The target was the ribosomal protein L7/L12 C-terminal domain-containing protein from Henriciella mobilis.

Target sequence: MDVYFETIAQTPVLITLAAVALVAYWFGKASGGPAPDRAQEQADIARATRSLTANQKMQIDAAIDARRKIEAIRIMRGATGLGLKQSKEAVDARIRERDLTDKA

Starting nanobody, numbered sequentially: QVQLQESGGGLVQAGGSLRLSCAASGRTASVPDIAWFRQTPGKEREFVAAISWDDGDTLYADSVKGRLTISRGNAKNTVSLQMNVLKPDDTAVYYCAAGDGVDADEYQYWGQGTQVTVSS

The predicted pose of the binder on its target:
Amino acid sequence: MDVYFETIAQTPVLITLAAVALVAYWFGKASGGPAPDRAQEQADIARATRSLTANQKMQIDAAIDARRKIEAIRIMRGATGLGLKQSKEAVDARIRERDLTDKA
Amino acid sequence: QVQLQESGGGLVQAGGSLRLSCAASGRTASVPDIAWFRQTPGKEREFVAAISWDDGDTLYADSVKGRLTISRGNAKNTVSLQMNVLKPDDTAVYYCAAGDGVDADEYQYWGQGTQVTVSS
């Protein structure tokens, strides 16, 4: 399910549930217990992502473009040594970053 | 529309093995991945493993790496989860899901679940 901003001008009451889910996702409440420090977690992910080679970034991006999220996460884990959850968050962040760049 | 049915759950002694199956039917081409999740009472659902229909690529949770193996089953549109060296901590309801990703909310179709109980 695509929750990006393509419907932002069309946020009627029926779309409000998607917006609430996105806000809850950003607060980390979906994880249940106390969340890790988001600033530290983001810094760890950013540090690991900066270590990617150009070829690794290209492979991750190709997998994202092909809608193969499991493959993108697998490549990220292998390249960075991050755990599964952090690698998934790194891939999600890259998808979000590329979407914002494309709209700019 | 994808229908999923799990089988193979049951009671097993610690150190033992168990093989779960997931039979998928309907518009299976509309979802790229089949995954197993598990849940114990009072805890969130935990991603266990996923396999892509197209290329057979797999992904495993760190907690199960080396003990569990996801593969395509013998029959068309089936996926198996081979579970070896089982521990009491593996006790949970195991769900088969069809979707795209590694989080439960990224999976649109779910089976009913099959109980796996590992006795010490």

All structures and changes in binding described here were computed, not measured.

## Trial 1: Position 33

Changing aspartate 33 to serine improved predicted binding. In CDR1, Asp33 had packed against target Ile70, whereas Ser33 only grazed it. Removing a charge from beside a hydrophobic side chain probably outweighed the lost packing. This design became the parent.

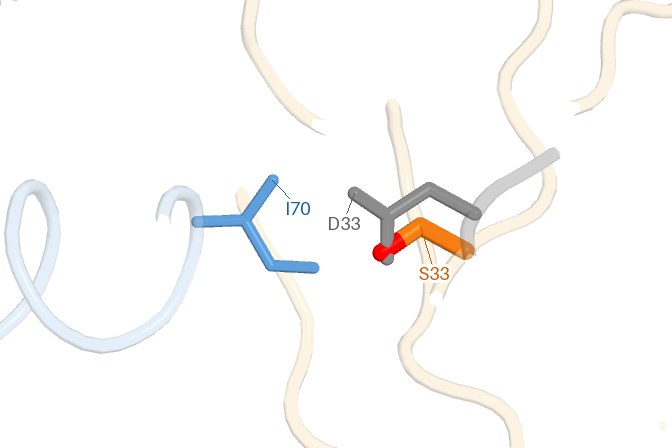
Aspartate 33 to serine beside target Ile70, with the old side chain gray, the new one orange and target residues blue. Dashes in these pictures mark polar contacts in a single prediction; the text follows the consensus of the predictions, so the two can differ.

## Trial 2: Positions 54, 57 and 102

The predicted outcome of changing aspartate 54, aspartate 57 and valine 102 to tryptophan was a large loss of binding. The CDR2 aspartates had formed salt bridges with target Arg68 and Arg74, respectively, while Val102 in CDR3 had packed against target Ile73 and Lys88. The variant could not be placed reliably, perhaps because bulky rings crowded the interface.

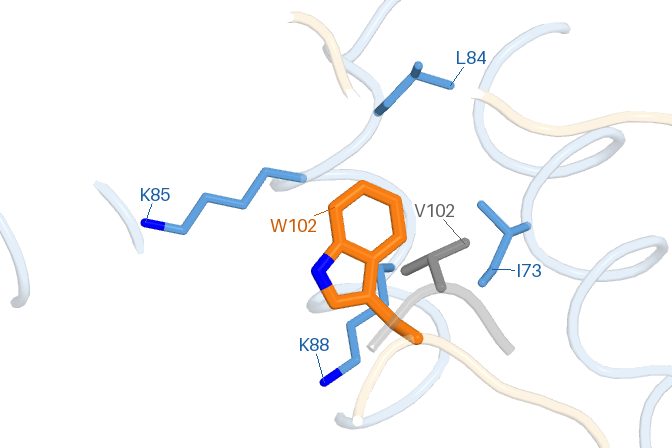
Valine 102 to tryptophan near target Ile73, Leu84 and Lys88.

## Trial 3: Positions 57, 100 and 103

Editing aspartate 57 to arginine, aspartate 100 to phenylalanine and aspartate 103 to isoleucine greatly weakened predicted affinity. In the parent's CDR3, Asp100 hydrogen-bonded to the backbone of target Lys69 and Ile70, and Asp103 paired with target Lys88. No dependable complex emerged. Losing three carboxylates, and introducing a positive charge near target Arg74, plausibly suited this basic surface poorly.

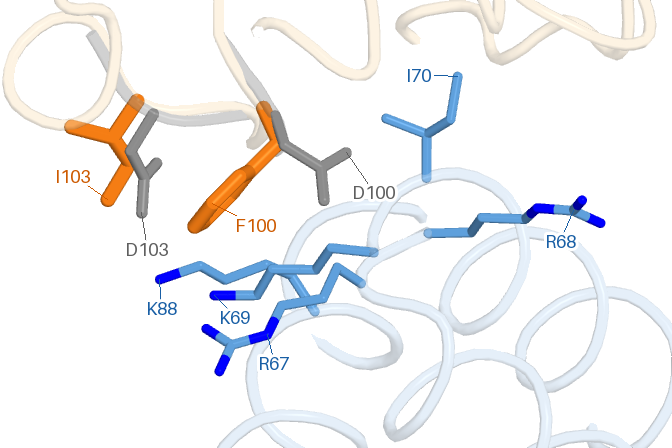
Aspartate 100 to phenylalanine and aspartate 103 to isoleucine, overlaid on the parent's pose near target Lys69, Ile70 and Lys88.

## Trial 4: Positions 32, 101 and 106

When the binder carried proline 32 to leucine, glycine 101 to serine and glutamate 106 to aspartate, its computed affinity fell sharply. Pro32 had brushed target Arg67, Gly101 had brushed target Lys69 and Ile70, and Glu106 had formed a salt bridge with that lysine. The variant's placement was uncertain. Altered loop shapes or aspartate's shorter reach could have been responsible.

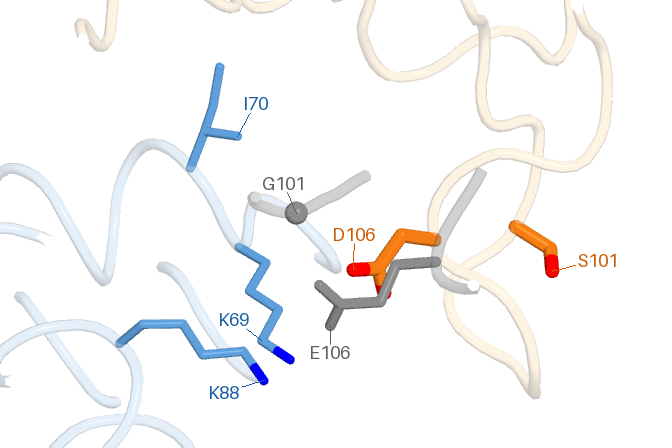
Glutamate 106 to aspartate and glycine 101 to serine, overlaid on the parent's pose near target Lys69, Ile70 and Lys88.

## Trial 5: Positions 100, 103 and 106

With aspartate 100 to serine, aspartate 103 to glycine and glutamate 106 to tyrosine, the modelled interaction was strongly disfavoured. The edits removed three CDR3 acids that had engaged target Lys69, Ile70 and Lys88, and no reliable binding mode remained. Neutral side chains cannot form salt bridges, so the loop's negative charge probably mattered collectively.

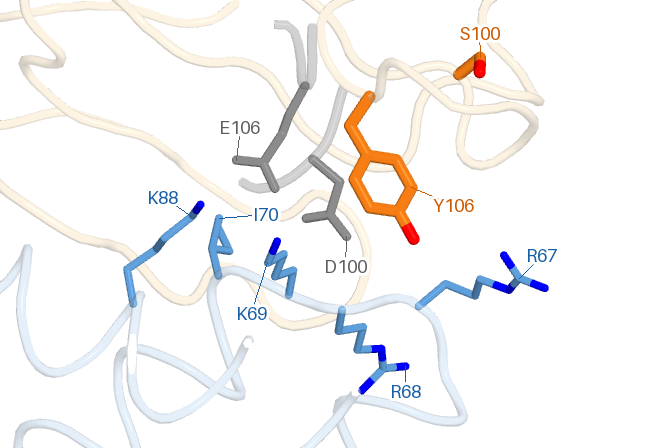
Glutamate 106 to tyrosine and aspartate 100 to serine, overlaid on the parent's pose near target Lys69, Ile70 and Lys88.

## Trial 6: Position 52

The serine 52 to tyrosine variant was predicted to bind far less tightly than the parent. Ser52 in CDR2 had made only slight contact with target Ile70, yet this single edit left the complex without a trustworthy orientation. The likely explanation was too little room for an aromatic ring.

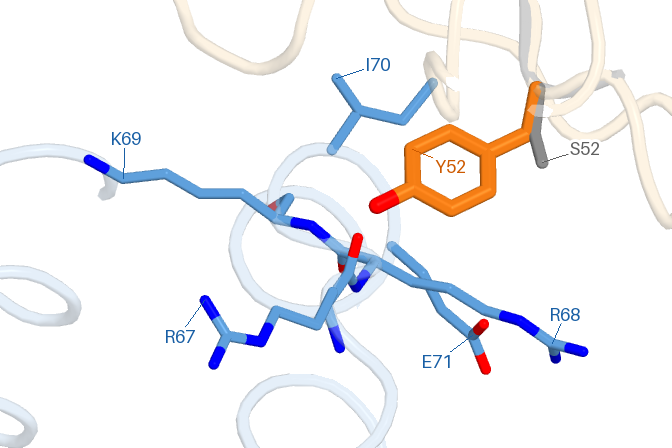
Serine 52 to tyrosine, overlaid on the parent's pose near target Arg68, Ile70 and Glu71.

## Trial 7: Positions 33, 55 and 100

Changing serine 33 to proline, aspartate 55 to proline and aspartate 100 to phenylalanine greatly weakened predicted binding. Asp55 in CDR2 had paired with target Arg68, though close to the like charge of target Glu71. The variant found no convincing fit. The prolines may have distorted their loops, and phenylalanine's ring could not replace Asp100's hydrogen bonds.

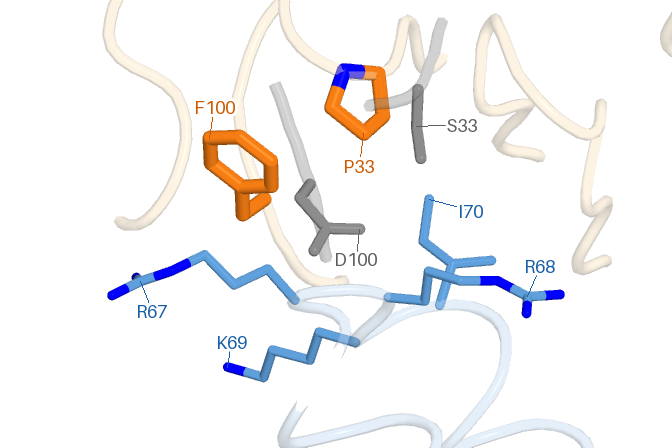
Aspartate 100 to phenylalanine and serine 33 to proline near target Arg68, Lys69 and Ile70.

## Trial 8: Positions 33, 55 and 107

The computed outcome of serine 33 to tyrosine, aspartate 55 to glutamate and tyrosine 107 to methionine was a large loss of binding. Ser33 and CDR3's Tyr107 had both lightly touched target Ile70, and the edit at 55 preserved the negative charge. Crowding near that isoleucine was one possibility, but the modelled complex was too uncertain to show a cause.

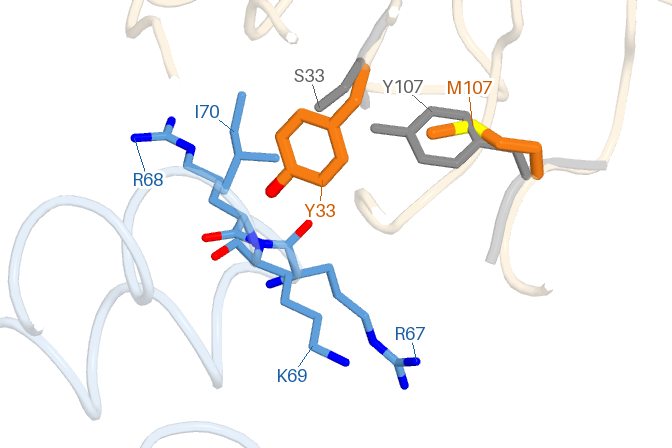
Serine 33 to tyrosine and tyrosine 107 to methionine, overlaid on the parent's pose near target Lys69 and Ile70.

## Trial 9: Positions 59, 101 and 106

Editing leucine 59 to isoleucine, glycine 101 to serine and glutamate 106 to lysine severely weakened predicted affinity. Leu59 in CDR2 had rested against target Ile70, Ile73, Arg74 and Leu84. The variant had no dependable orientation. Its Lys106 would be expected to repel target Lys69, although either accompanying edit could also have contributed.

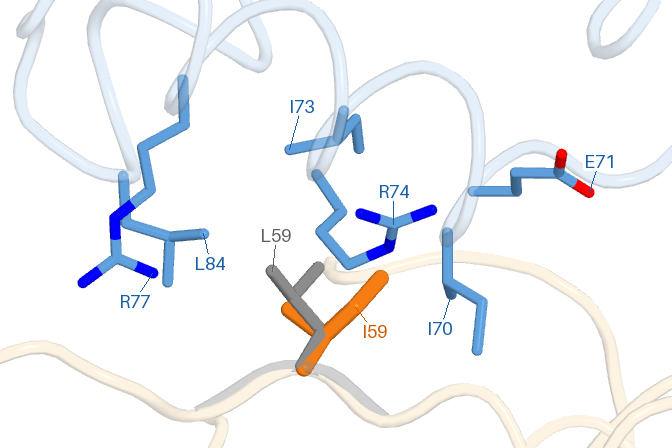
Leucine 59 to isoleucine, overlaid on the parent's pose near target Ile70, Ile73, Arg74 and Leu84.

## Trial 10: Position 59

When the binder carried leucine 59 to methionine, its predicted affinity fell. Met59 retained contact with target Ile73, Arg74 and Leu84 and reached Arg77, but lost Ile70. New packing between binder Asp103 and target Lys88 did not compensate. Leucine's particular shape apparently fitted this hydrophobic patch better.

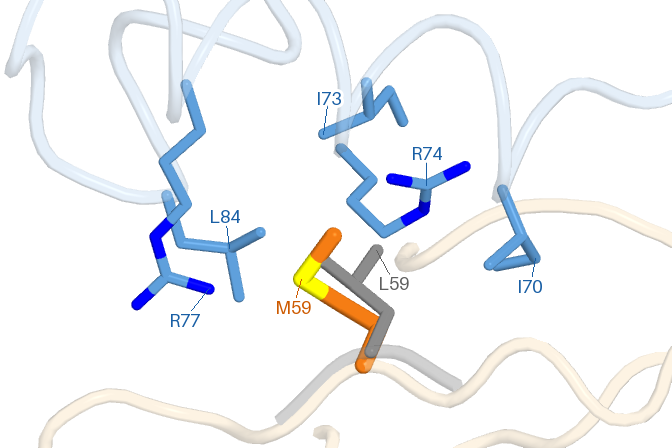
Leucine 59 to methionine among target Ile70, Ile73, Arg74, Arg77 and Leu84.

## Trial 11: Positions 54, 57 and 59

With aspartate 54 to glycine, aspartate 57 to tyrosine and leucine 59 to isoleucine, the modelled interaction was disfavoured. Gly54 gave up the salt bridge to target Arg68. Tyr57 packed against target Glu71 and Arg74 but could not pair ionically with the latter, and Ile59 kept its hydrophobic partners while losing target Arg74. These losses could not be weighed separately.

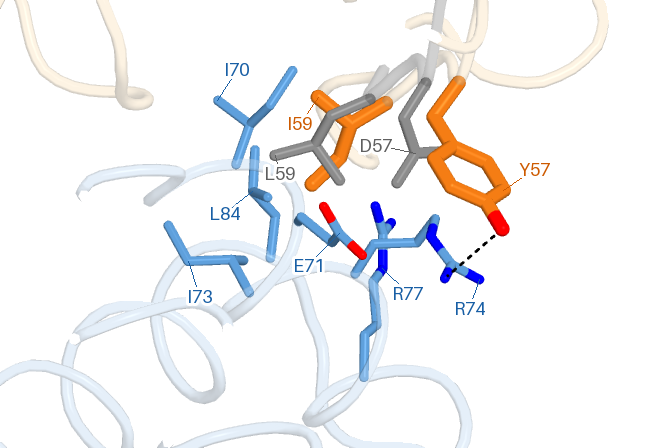
Leucine 59 to isoleucine and aspartate 57 to tyrosine near target Ile70, Glu71, Ile73, Arg74 and Leu84.

## Trial 12: Positions 100, 102 and 103

The variant combining aspartate 100 to glutamine, valine 102 to glutamine and aspartate 103 to glutamate was predicted to bind far less tightly than the parent. It could not be positioned with confidence. Three CDR3 side chains facing target Lys69, Ile70, Ile73 and Lys88 had grown longer, and position 100 had lost its charge; either change might have upset the fit.

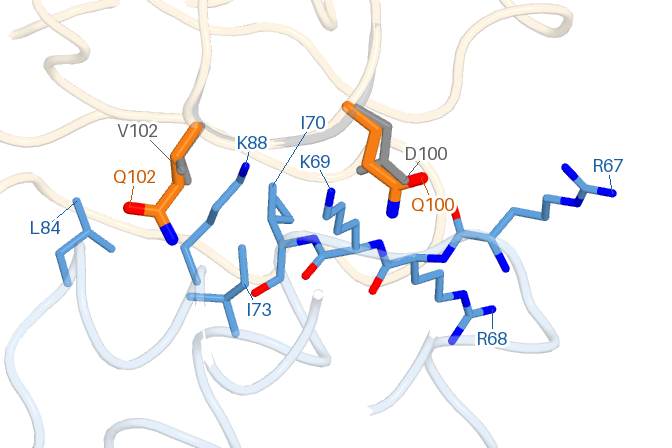
Aspartate 100 to glutamine and valine 102 to glutamine, overlaid on the parent's pose near target Lys69, Ile70, Ile73 and Lys88.

## Trial 13: Position 55

Changing aspartate 55 to asparagine improved predicted binding. Asn55 gave up the salt bridge to target Arg68 and hydrogen-bonded to target Glu71, which aspartate's charge would have repelled. Relieving that repulsion probably drove the gain, despite a lost hydrogen bond between framework Asp62 and the backbone of target Leu84. This design became the parent.

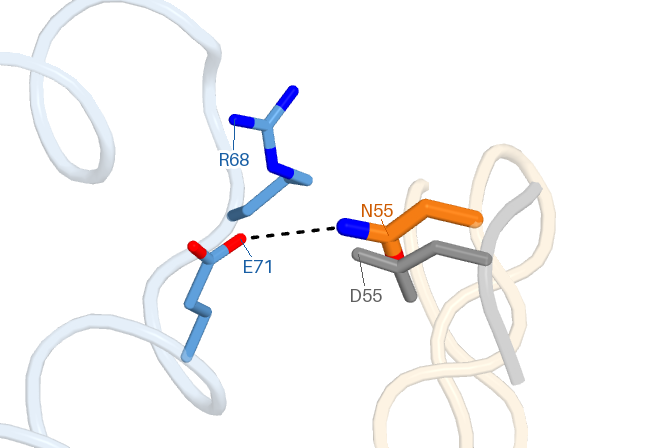
Aspartate 55 to asparagine near target Arg68 and Glu71.

## Trial 14: Positions 57, 100 and 102

The predicted outcome of aspartate 57 to isoleucine, aspartate 100 to glutamate and valine 102 to serine was a gain in binding. Ile57 surrendered the salt bridge to target Arg74 but packed against target Glu71 without a competing charge. Glu100 packed along target Arg68, Lys69 and Ile70 and hydrogen-bonded to the backbone of the last two, whereas this parent's Asp100 had bonded only to Lys69. Ser102 kept contact with target Leu84 but lost Ile73 and Lys88.

Elsewhere, binder Thr58 gained hydrogen bonds to target Arg74, Asp62 recovered its bond to target Leu84, and Glu106 lost a salt bridge it had made with target Lys88. No edit could be credited alone, and all three passed into the new parent.

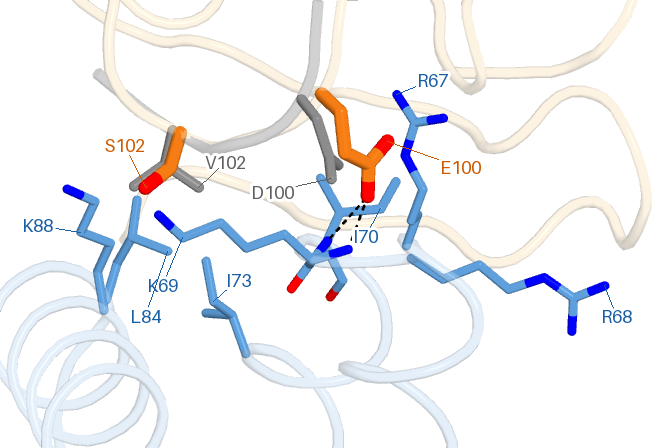
Aspartate 100 to glutamate and valine 102 to serine near target Arg68, Lys69, Ile70 and Leu84.

## Trial 15: Positions 54, 101 and 107

Editing aspartate 54 to proline, glycine 101 to aspartate and tyrosine 107 to serine greatly weakened predicted affinity. Asp54 had paired with target Arg68, while Gly101 and Tyr107 had grazed target Ile70. No reliable complex formed, perhaps because the salt bridge was removed or CDR3 needed glycine's flexibility.

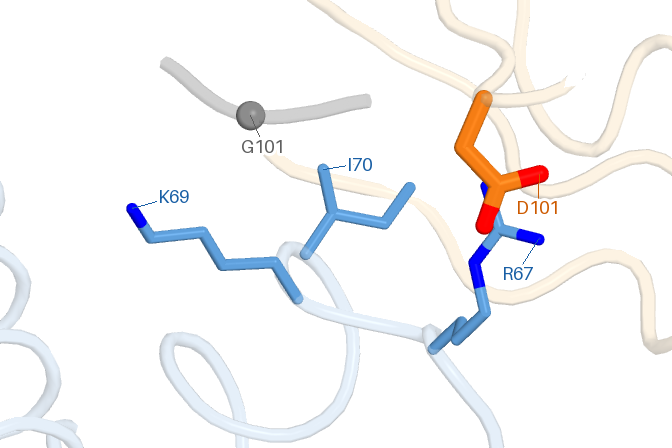
Glycine 101 to aspartate, overlaid on the parent's pose near target Arg67, Lys69 and Ile70.

## Trial 16: Positions 28, 31 and 108

When the binder carried threonine 28 to isoleucine, valine 31 to isoleucine and glutamine 108 to aspartate, its predicted affinity held about steady. Neither the two CDR1 positions nor position 108 in CDR3 made persistent contact with the target before or after. The parent was retained.

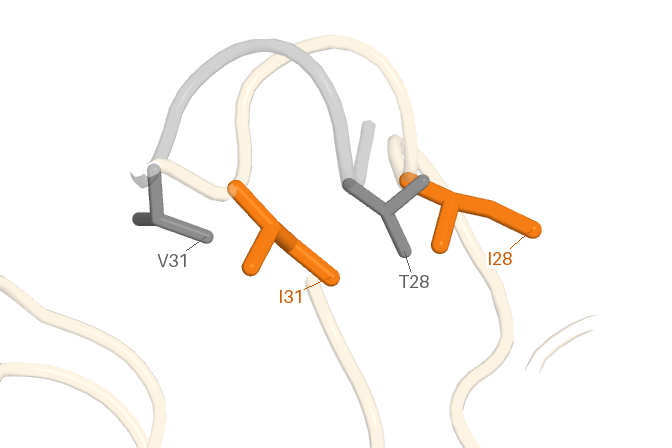
Threonine 28 to isoleucine and valine 31 to isoleucine, with no target residue close enough to show.

## What the predictions favoured

The best design came from trial 14 and carried Ser33, Asn55, Ile57, Glu100 and Ser102. Its predicted binding was far better than the starting nanobody's, although its modelled interface was only moderately certain.

Final sequence: QVQLQESGGGLVQAGGSLRLSCAASGRTASVPSIAWFRQTPGKEREFVAAISWDNGITLYADSVKGRLTISRGNAKNTVSLQMNVLKPDDTAVYYCAAGEGSDADEYQYWGQGTQVTVSS

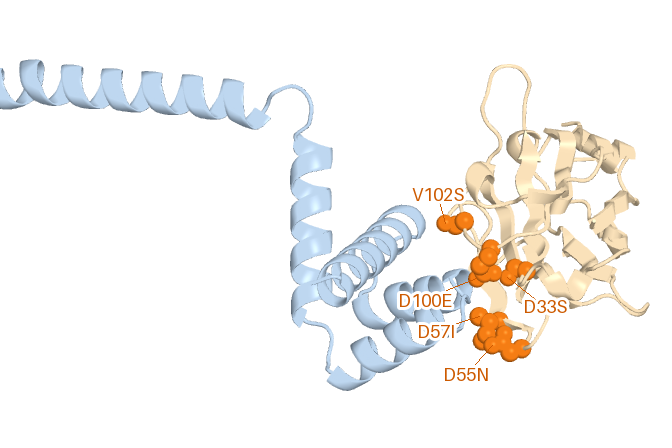
The final complex, with the target pale blue, the binder pale orange and side chains changed from the start as orange spheres.

The predictions favoured a hydrophobic centre ringed by selectively placed acids. Leu59 covered the target's Ile70, Ile73 and Leu84, supported by binder Phe47 and Ala50. Around it, binder Asp54, Asp62, Asp103 and Glu106 paired with target Arg68, Arg77, Lys88 and Lys69, respectively. Binder Glu100 bonded to the target backbone, while Thr58 and the Tyr60 backbone held target Arg74 and Arg77.

Negative charge was not favoured everywhere. The preferred binder had small, neutral serine at 33 beside target Ile70, and neutral side chains at 55 and 57 beside target Glu71. The clearest edits to avoid were a bulky ring at 52 and methionine at 59. Replacing Gly101, stripping acids from CDR3 and introducing prolines or tryptophans into the contact loops also accompanied predicted losses, but only in combinations that left their individual costs unknown.